Interviewer: The target is PurS, a subunit of phosphoribosylformylglycinamidine synthase: MGRIVVEVMPKPEILDPQGKAVLGSLPRLGFDQFTAVRQGRRFELSVEGPVTQEHLDAARQAADTLLSNPIIEDVVSITAEEA

The starting design is a 74-residue minibinder: SLEEVEAARKAAEDALAAYKELKERGASREEIDEQLIVLYEAFREFSDLSRINGLEGYSKELIKIFVEEMKASQ

Predicted structure:
Amino acid sequence: MGRIVVEVMPKPEILDPQGKAVLGSLPRLGFDQFTAVRQGRRFELSVEGPVTQEHLDAARQAADTLLSNPIIEDVVSITAEEA
Amino acid sequence: SLEEVEAARKAAEDALAAYKELKERGASREEIDEQLIVLYEAFREFSDLSRINGLEGYSKELIKIFVEEMKASQ
Repeated sequence: MGRIVVEVMPKPEILDPQGKAVLGSLPRLGFDQFTAVRQGRRFELSVEGPVTQEHLDAARQAADTLLSNPIIEDVVSITAEEA
Repeated sequence: SLEEVEAARKAAEDALAAYKELKERGASREEIDEQLIVLYEAFREFSDLSRINGLEGYSKELIKIFVEEMKASQ
């Protein structure tokens, strides 16, 4: 069985509130060496059989329209994998 | 549907107003961070639903305000 992994990150110029909150909490837990945290989303799209170009085209379209918001986020990776 | 877009708009407006109130009264860093998470997700949903429903014109001004806020808050 194949799958396609799509990774989405907030655009560099857009504040990432989840990353900001995590960064702010790290010193209280004893982690004070990190200067930034950015949090993204990972989607795993499963398919029957090996990943085809038709699957990849559909994944690109889904990533651009549904899995990411193109105003505030970038699709940073789309990768075919064998499961 | 238009109903889902309108509900998402209200949630986004409420979240923005709550964020501005926290900033105005000098709320703690933790309170502001928690509200920023709510605000981001509300606007992301509003933006997504507006686009899916062909209502980008309806949402454009409010989304522009949010984007400018997120850039300024870096």

How does it sit?

Designer: Every structure and binding outcome here comes from computation rather than experiment. The binder docks through its second and third helices. On the second, Glu30, Asp33 and Glu41 form salt bridges with target Arg28, Lys20 and Arg41, while Leu36, Ile37 and Tyr40 gather around target Pro17. On the third, Ile63 and Phe66 meet target Ile71 and Ile72, and Met70 lies along the target loop carrying Ile14 and Leu15.

Interviewer: After E41D+D48L, how well is this binder predicted to bind?

Designer: Less well, in the prediction, and it cannot be placed reliably. Binder Glu41 pairs with target Arg41, and Asp48 hydrogen-bonds to target Asn69. Aspartate shortens the first reach and leucine's side chain cannot hydrogen-bond, so either could be responsible. The start remains the incumbent, our best design so far.

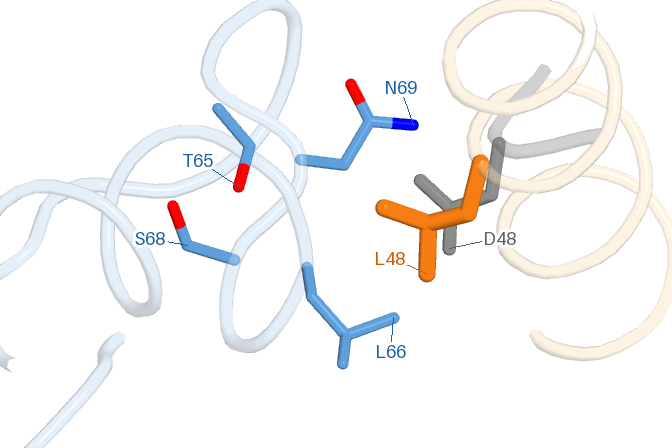
D48L beside target Leu66, Ser68 and Asn69, with the old side chain gray, the new one orange and target residues blue. The close-ups each come from a single predicted structure, whose polar contacts are dashed; the discussion ignores those that don't recur across predictions.

Interviewer: Does D33M+Q74Y favour predicted binding or disfavour it?

Designer: It strongly disfavours it in the prediction, leaving no dependable docking. Methionine gives up Asp33's charge pairing with target Lys20. Tyrosine puts a bulky ring where the binder's terminal Gln74 hydrogen-bonds to the backbone of target Pro12 and Glu13. Two separate polar anchors may be disturbed.

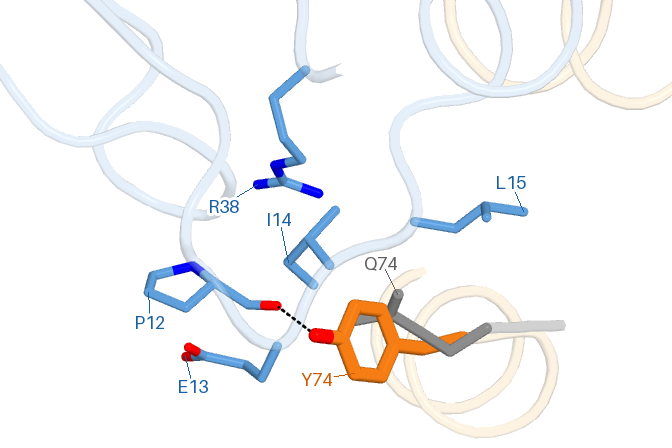
Q74Y with target Pro12, Glu13, Ile14 and Leu15.

Interviewer: Is L36M+D48E worth synthesizing, going by its predicted binding?

Designer: No, it is predicted to bind far worse, and its placement is uncertain. Binder Leu36 nestles against target Leu15, Pro17 and Lys20. Methionine stays hydrophobic and glutamate keeps Asp48's charge, but both are longer, which may spoil the fit there or at target Asn69.

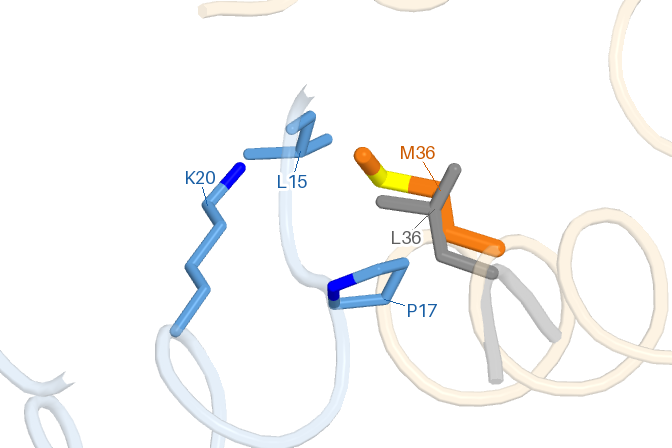
L36M with target Leu15, Pro17 and Lys20.

Interviewer: Is D48T+M70Y expected to bind less well than the incumbent?

Designer: Yes, weaker binding is predicted. Thr48 rests on target Leu66 instead of bonding to Asn69. Tyr70 covers target Glu13, Ile14 and Leu15 but lacks Met70's backbone hydrogen bond to Leu15. Packing shifts elsewhere too: binder Phe43 gains target Ile72, while Leu36 loses target Leu15. The added contacts apparently don't repay the losses.

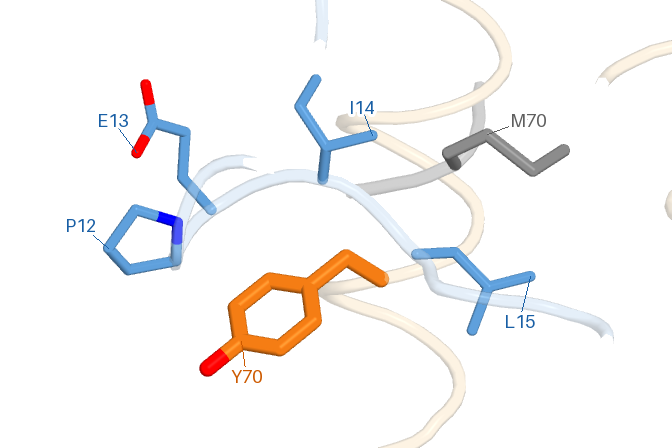
M70Y near target Glu13, Ile14 and Leu15, with the old binder laid onto the new pose.

Interviewer: Is E41D+R44I harmful or helpful?

Designer: Very harmful, the prediction suggests, with no settled binding mode. Binder Arg44 forms a salt bridge with target Glu73 and a hydrogen bond to the backbone of target Leu67, though it sits near the like charge of target Arg41. Isoleucine removes that repulsion along with both bonds, while Asp41 may fall short of Arg41. I can't separate the effects.

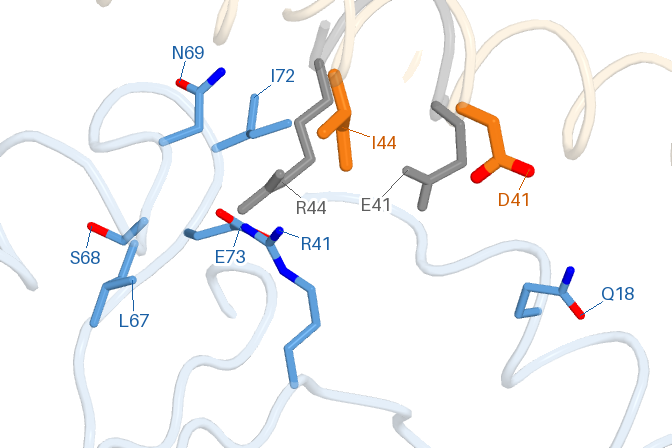
R44I and E41D with target Arg41, Leu67, Ile72 and Glu73.

Interviewer: Is I37V+R44I predicted to be worse at binding than the incumbent?

Designer: Yes, it is predicted to be much worse, again without a trustworthy pose. Arg44's polar links go, and valine trims a carbon from binder Ile37, which lies against target Pro17 and Gln18. Ile44 may be poorly tolerated in this setting, although it has a partner change both times.

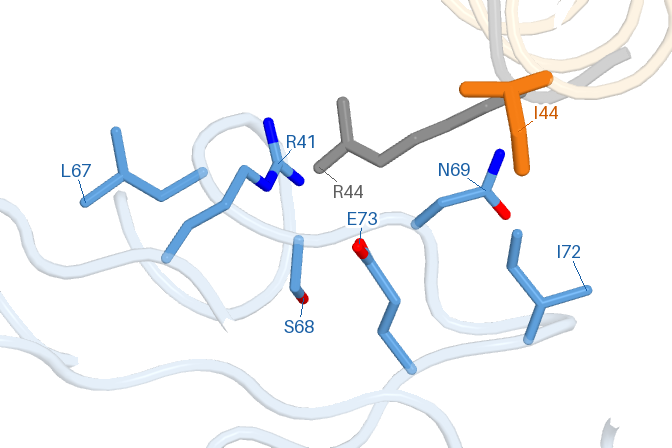
R44I with target Arg41, Asn69, Ile72 and Glu73.

Interviewer: How well is the binder expected to bind after E41D+F66I?

Designer: Far less well, as modelled, and no convincing fit emerges. Isoleucine offers a smaller surface than the Phe66 ring that covers target Ile72, and the acid facing target Arg41 is shortened again. Every design with Asp41 has ranked lower, but none isolates it.

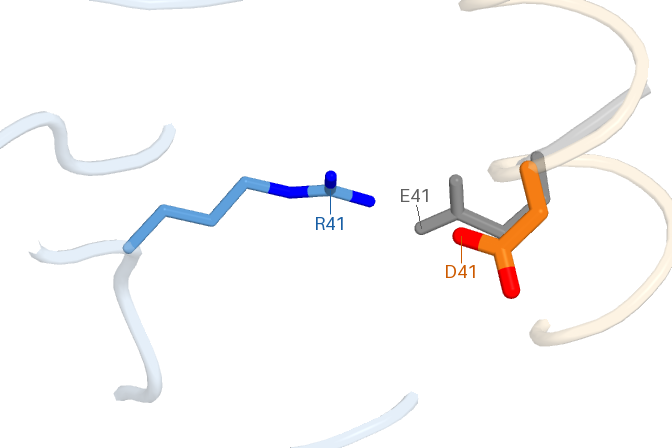
E41D with target Arg41.

Interviewer: Is R29Q+L36Y expected to favour binding?

Designer: It is predicted to disfavour it. Binder position 29 only grazes the target with either residue. Tyr36 adds a hydrogen bond to the backbone of target Leu15, but Ile37 loses target Pro17 and Gln18, and the Glu41 salt bridge disappears. I suspect the large ring displaces its neighbours.

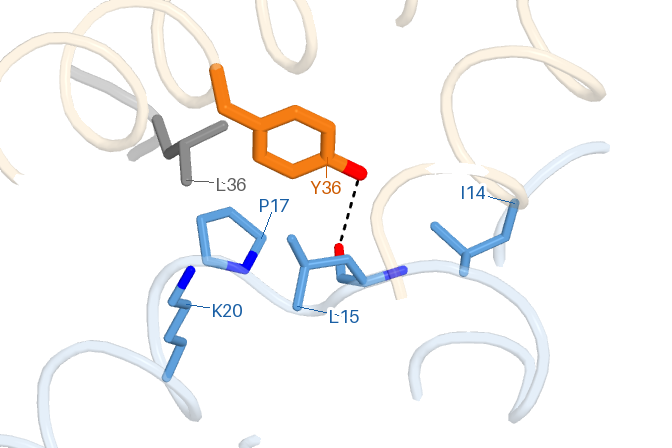
L36Y with target Ile14, Leu15, Pro17 and Lys20.

Interviewer: Would L36V+D48T be worth making, judging by its computed binding?

Designer: No, it is expected to bind worse, and I can't trust its docking. Valine shortens the side chain facing target Pro17, and threonine replaces the acid bonded to target Asn69. Both branch close to the backbone, which helices tend to dislike, though that explanation is a guess.

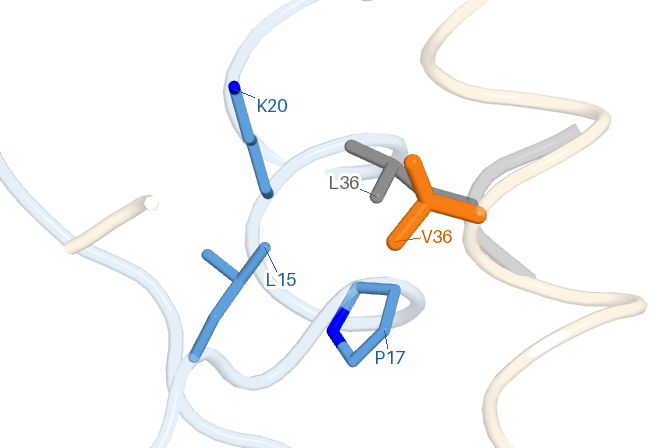
L36V with target Leu15, Pro17 and Lys20.

Interviewer: Is D33H+R51W predicted to bind less well than the incumbent?

Designer: Yes, much weaker binding is expected, with no clear pose. Histidine removes the negative charge facing target Lys20, and tryptophan substitutes a broad, rigid ring for Arg51, which hydrogen-bonds to the backbone of target Thr65. Lost attraction and crowding are both plausible.

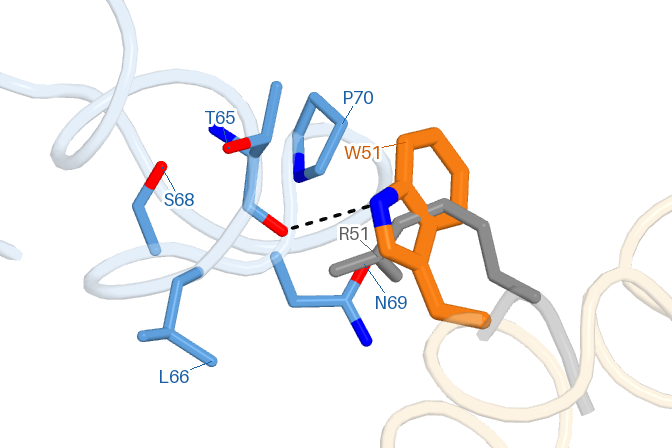
R51W with target Thr65, Leu66, Ser68 and Asn69.

Interviewer: Is L36A+V67A harmful or helpful?

Designer: Very helpful, according to the prediction, and it becomes the incumbent. Ala36 keeps only target Pro17, while binder position 67 still just brushes target Ile14, Ile71 and Ile72. Target Arg41 switches its salt bridge from binder Glu41 to Asp48, and Arg51 gains contacts with target Asp64 and Thr65, although Tyr40 and Arg44 let go of target Ile72. Two small side chains may let the helices reseat, but neither earns the credit alone.

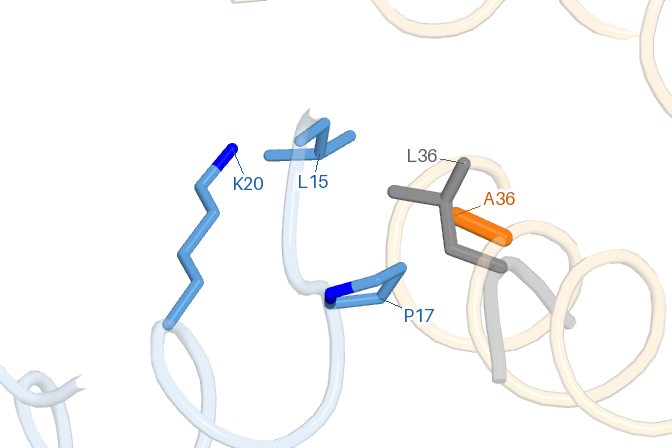
L36A with target Leu15, Pro17 and Lys20.

Interviewer: Is R44L+S73A worse than this new incumbent?

Designer: No, it is predicted to be better, and both changes carry forward. Leu44 still packs on target Arg41, dropping the like-charge repulsion along with the salt bridge to target Glu73. Ala73 sits against target Leu15, which serine hardly reached, though Gln74 loses its bond to target Glu13. Relieved repulsion and added hydrophobic contact could both contribute.

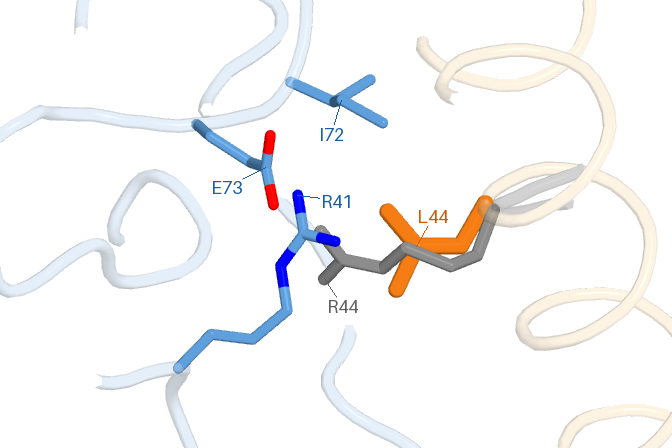
R44L with target Arg41, Ile72 and Glu73.

Interviewer: And after A67L+M70Q, how well is it predicted to bind?

Designer: Far less well, as computed, with its position on the target unresolved. Leucine restores bulk near target Ile14, Ile71 and Ile72. Glutamine puts a polar amide where Met70 lies on hydrophobic target Ile14 and Leu15. Either could unseat the third helix.

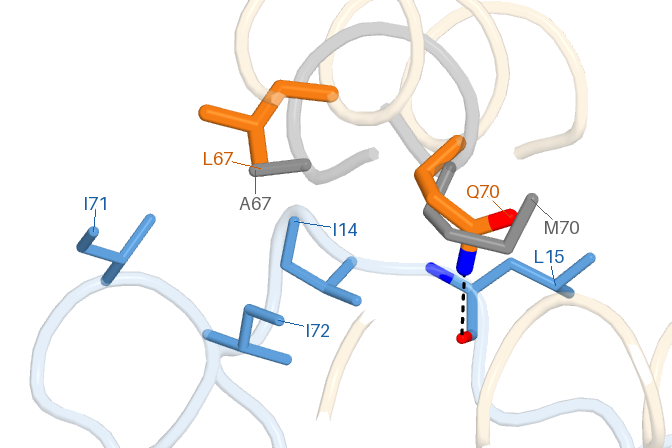
M70Q and A67L with target Ile14, Leu15, Ile71 and Ile72.

Interviewer: Does D48W+Q74I favour or disfavour modelled binding?

Designer: The prediction strongly disfavours it. Trp48 finds no lasting contact in place of the salt bridge to target Arg41. Ile74 still packs on target Glu13 and Leu15 but loses the hydrogen bond to the Pro12 backbone. Hydrophobic bulk seems a poor substitute for those polar links.

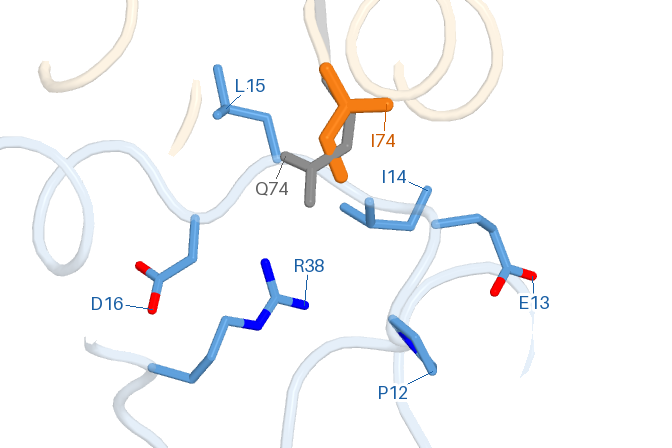
Q74I with target Pro12, Glu13, Ile14 and Leu15.

Interviewer: Is D48T+K60A worth synthesizing?

Designer: No, it is predicted to bind worse. Neutral Thr48 merely skims target Arg41, while binder position 60 stays marginal to target Ile71 as lysine or alanine. The missing salt bridge is the likelier cause, although the changes come together.

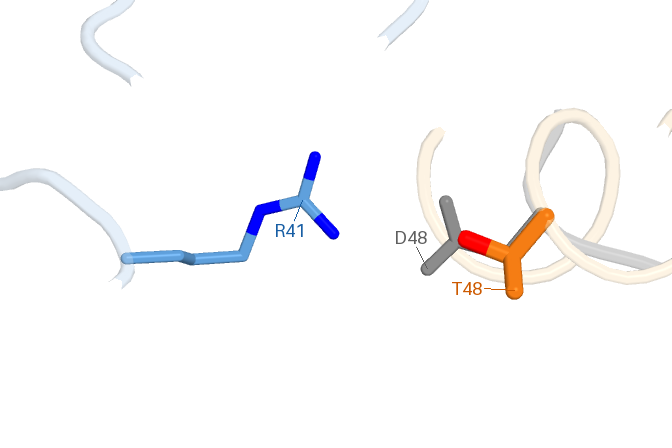
D48T with target Arg41.

Interviewer: Is weaker binding expected from L44I+R51L?

Designer: No, better binding is predicted, and this becomes the incumbent. Ile44 only lightly touches target Arg41, Ile72 and Glu73. Leu51 trades arginine's hydrogen bonds to the backbone of target Asp64, Thr65 and Ser68 for packing on Leu66 and Asn69, while binder Ile52 leaves Leu66. Covering that target leucine may help, but the contacts don't fully explain the gain. Ile44 featured in earlier losses, so its surroundings and partner changes seem to matter.

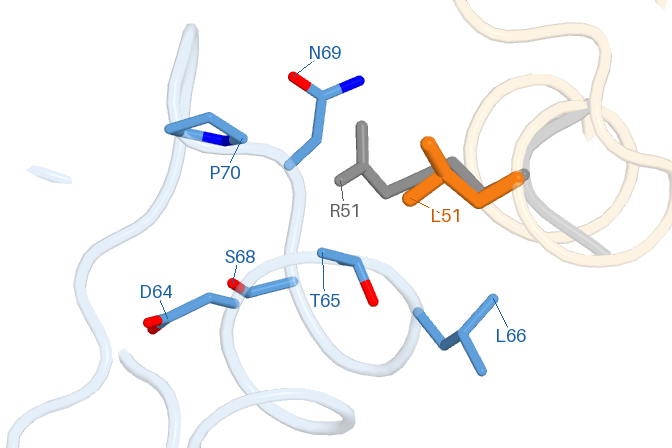
R51L with target Asp64, Thr65, Leu66, Ser68 and Asn69.

Interviewer: Is Y40W+F66N helpful or harmful?

Designer: Severely harmful, as modelled, with no credible docking. Tryptophan enlarges the binder ring resting on target Pro17, and asparagine replaces Phe66's hydrophobic cover for target Ile72 with a small polar group. One site may be overfilled and the other left bare.

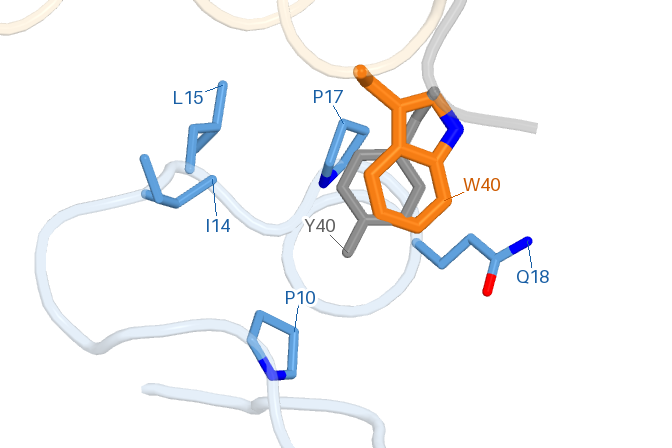
Y40W with target Ile14, Leu15, Pro17 and Gln18.

Interviewer: Is M70P+K71V predicted to bind worse than the incumbent?

Designer: Yes, far worse in the prediction, and its pose is doubtful. Proline lacks a backbone NH and tends to break helices, which may disrupt Met70's backbone pairing with target Leu15. Valine also lacks the reach of Lys71, which lies along target Glu13 and Ile14.

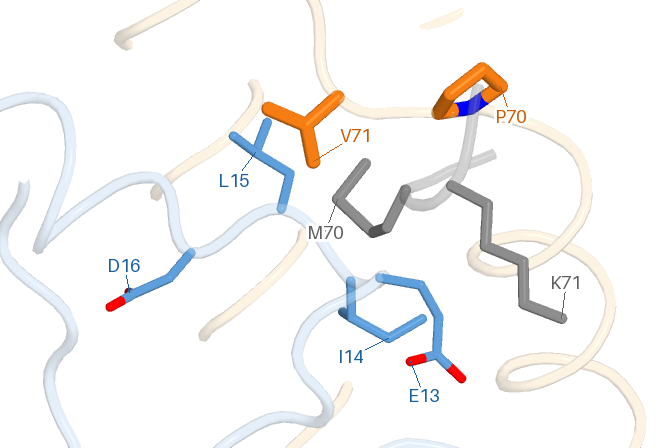
M70P and K71V near target Glu13, Ile14 and Leu15, with the variant laid onto the earlier design's pose.

Interviewer: How well is it expected to bind after A36Y+K60A?

Designer: Far less well, according to the prediction. Position 60 remains peripheral. Tyr36 again bonds to the backbone of target Leu15, and Ile37 again loses target Pro17. This time Met70 also loses its packing and backbone bond with Leu15. Despite new contacts from binder Tyr40 and Leu51, the ring seems to displace more than it contributes.

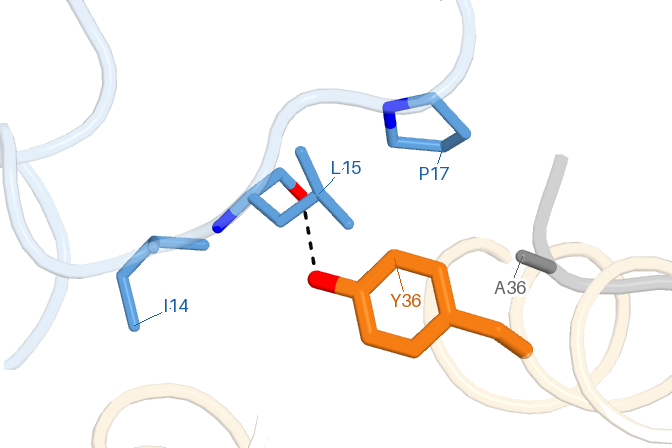
A36Y with target Ile14, Leu15 and Pro17.

Interviewer: Which design comes out best overall?

Designer: The one carrying L36A+R44I+R51L+V67A+S73A, predicted to bind far better than the start, with a confidently modelled interface: SLEEVEAARKAAEDALAAYKELKERGASREEIDEQAIVLYEAFIEFSDLSLINGLEGYSKELIKIFAEEMKAAQ

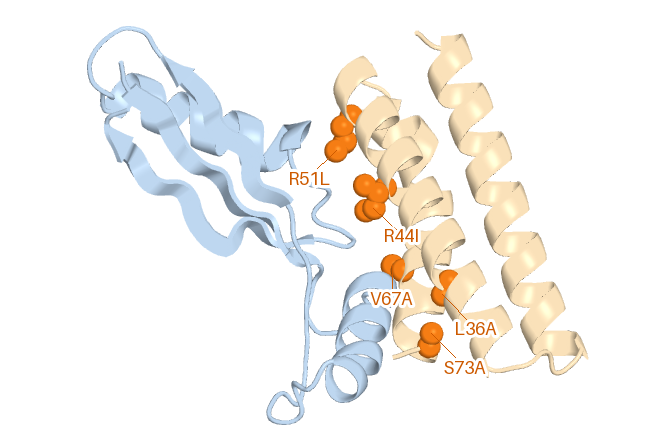
The final complex, with the target pale blue, the binder pale orange and side chains that differ from the start as orange spheres.

Interviewer: What does this target want from a binder?

Designer: The changes all came in pairs, so single-position preferences are inferences. The predictions favour hydrophobic cover: Ala36, Ile37 and Tyr40 around target Pro17, Leu51 on target Leu66, Ile63 and Phe66 over target Ile71 and Ile72, and Met70 and Ala73 against target Leu15.

They also favour particular polar anchors: Asp33 for target Lys20, Asp48 for target Arg41, Ser47 for target Asn69, and hydrogen bonds from Met70 and Gln74 to the backbone of target Leu15 and Pro12.

In the binder, they favour alanine at 36 and 67 and, in that setting, an uncharged aliphatic residue at 44. They argue against replacing the aspartates at 33 and 48, shrinking Phe66, putting polar residues or proline at 70, and adding large rings at 36 or 51, even when a ring offers a new hydrogen bond.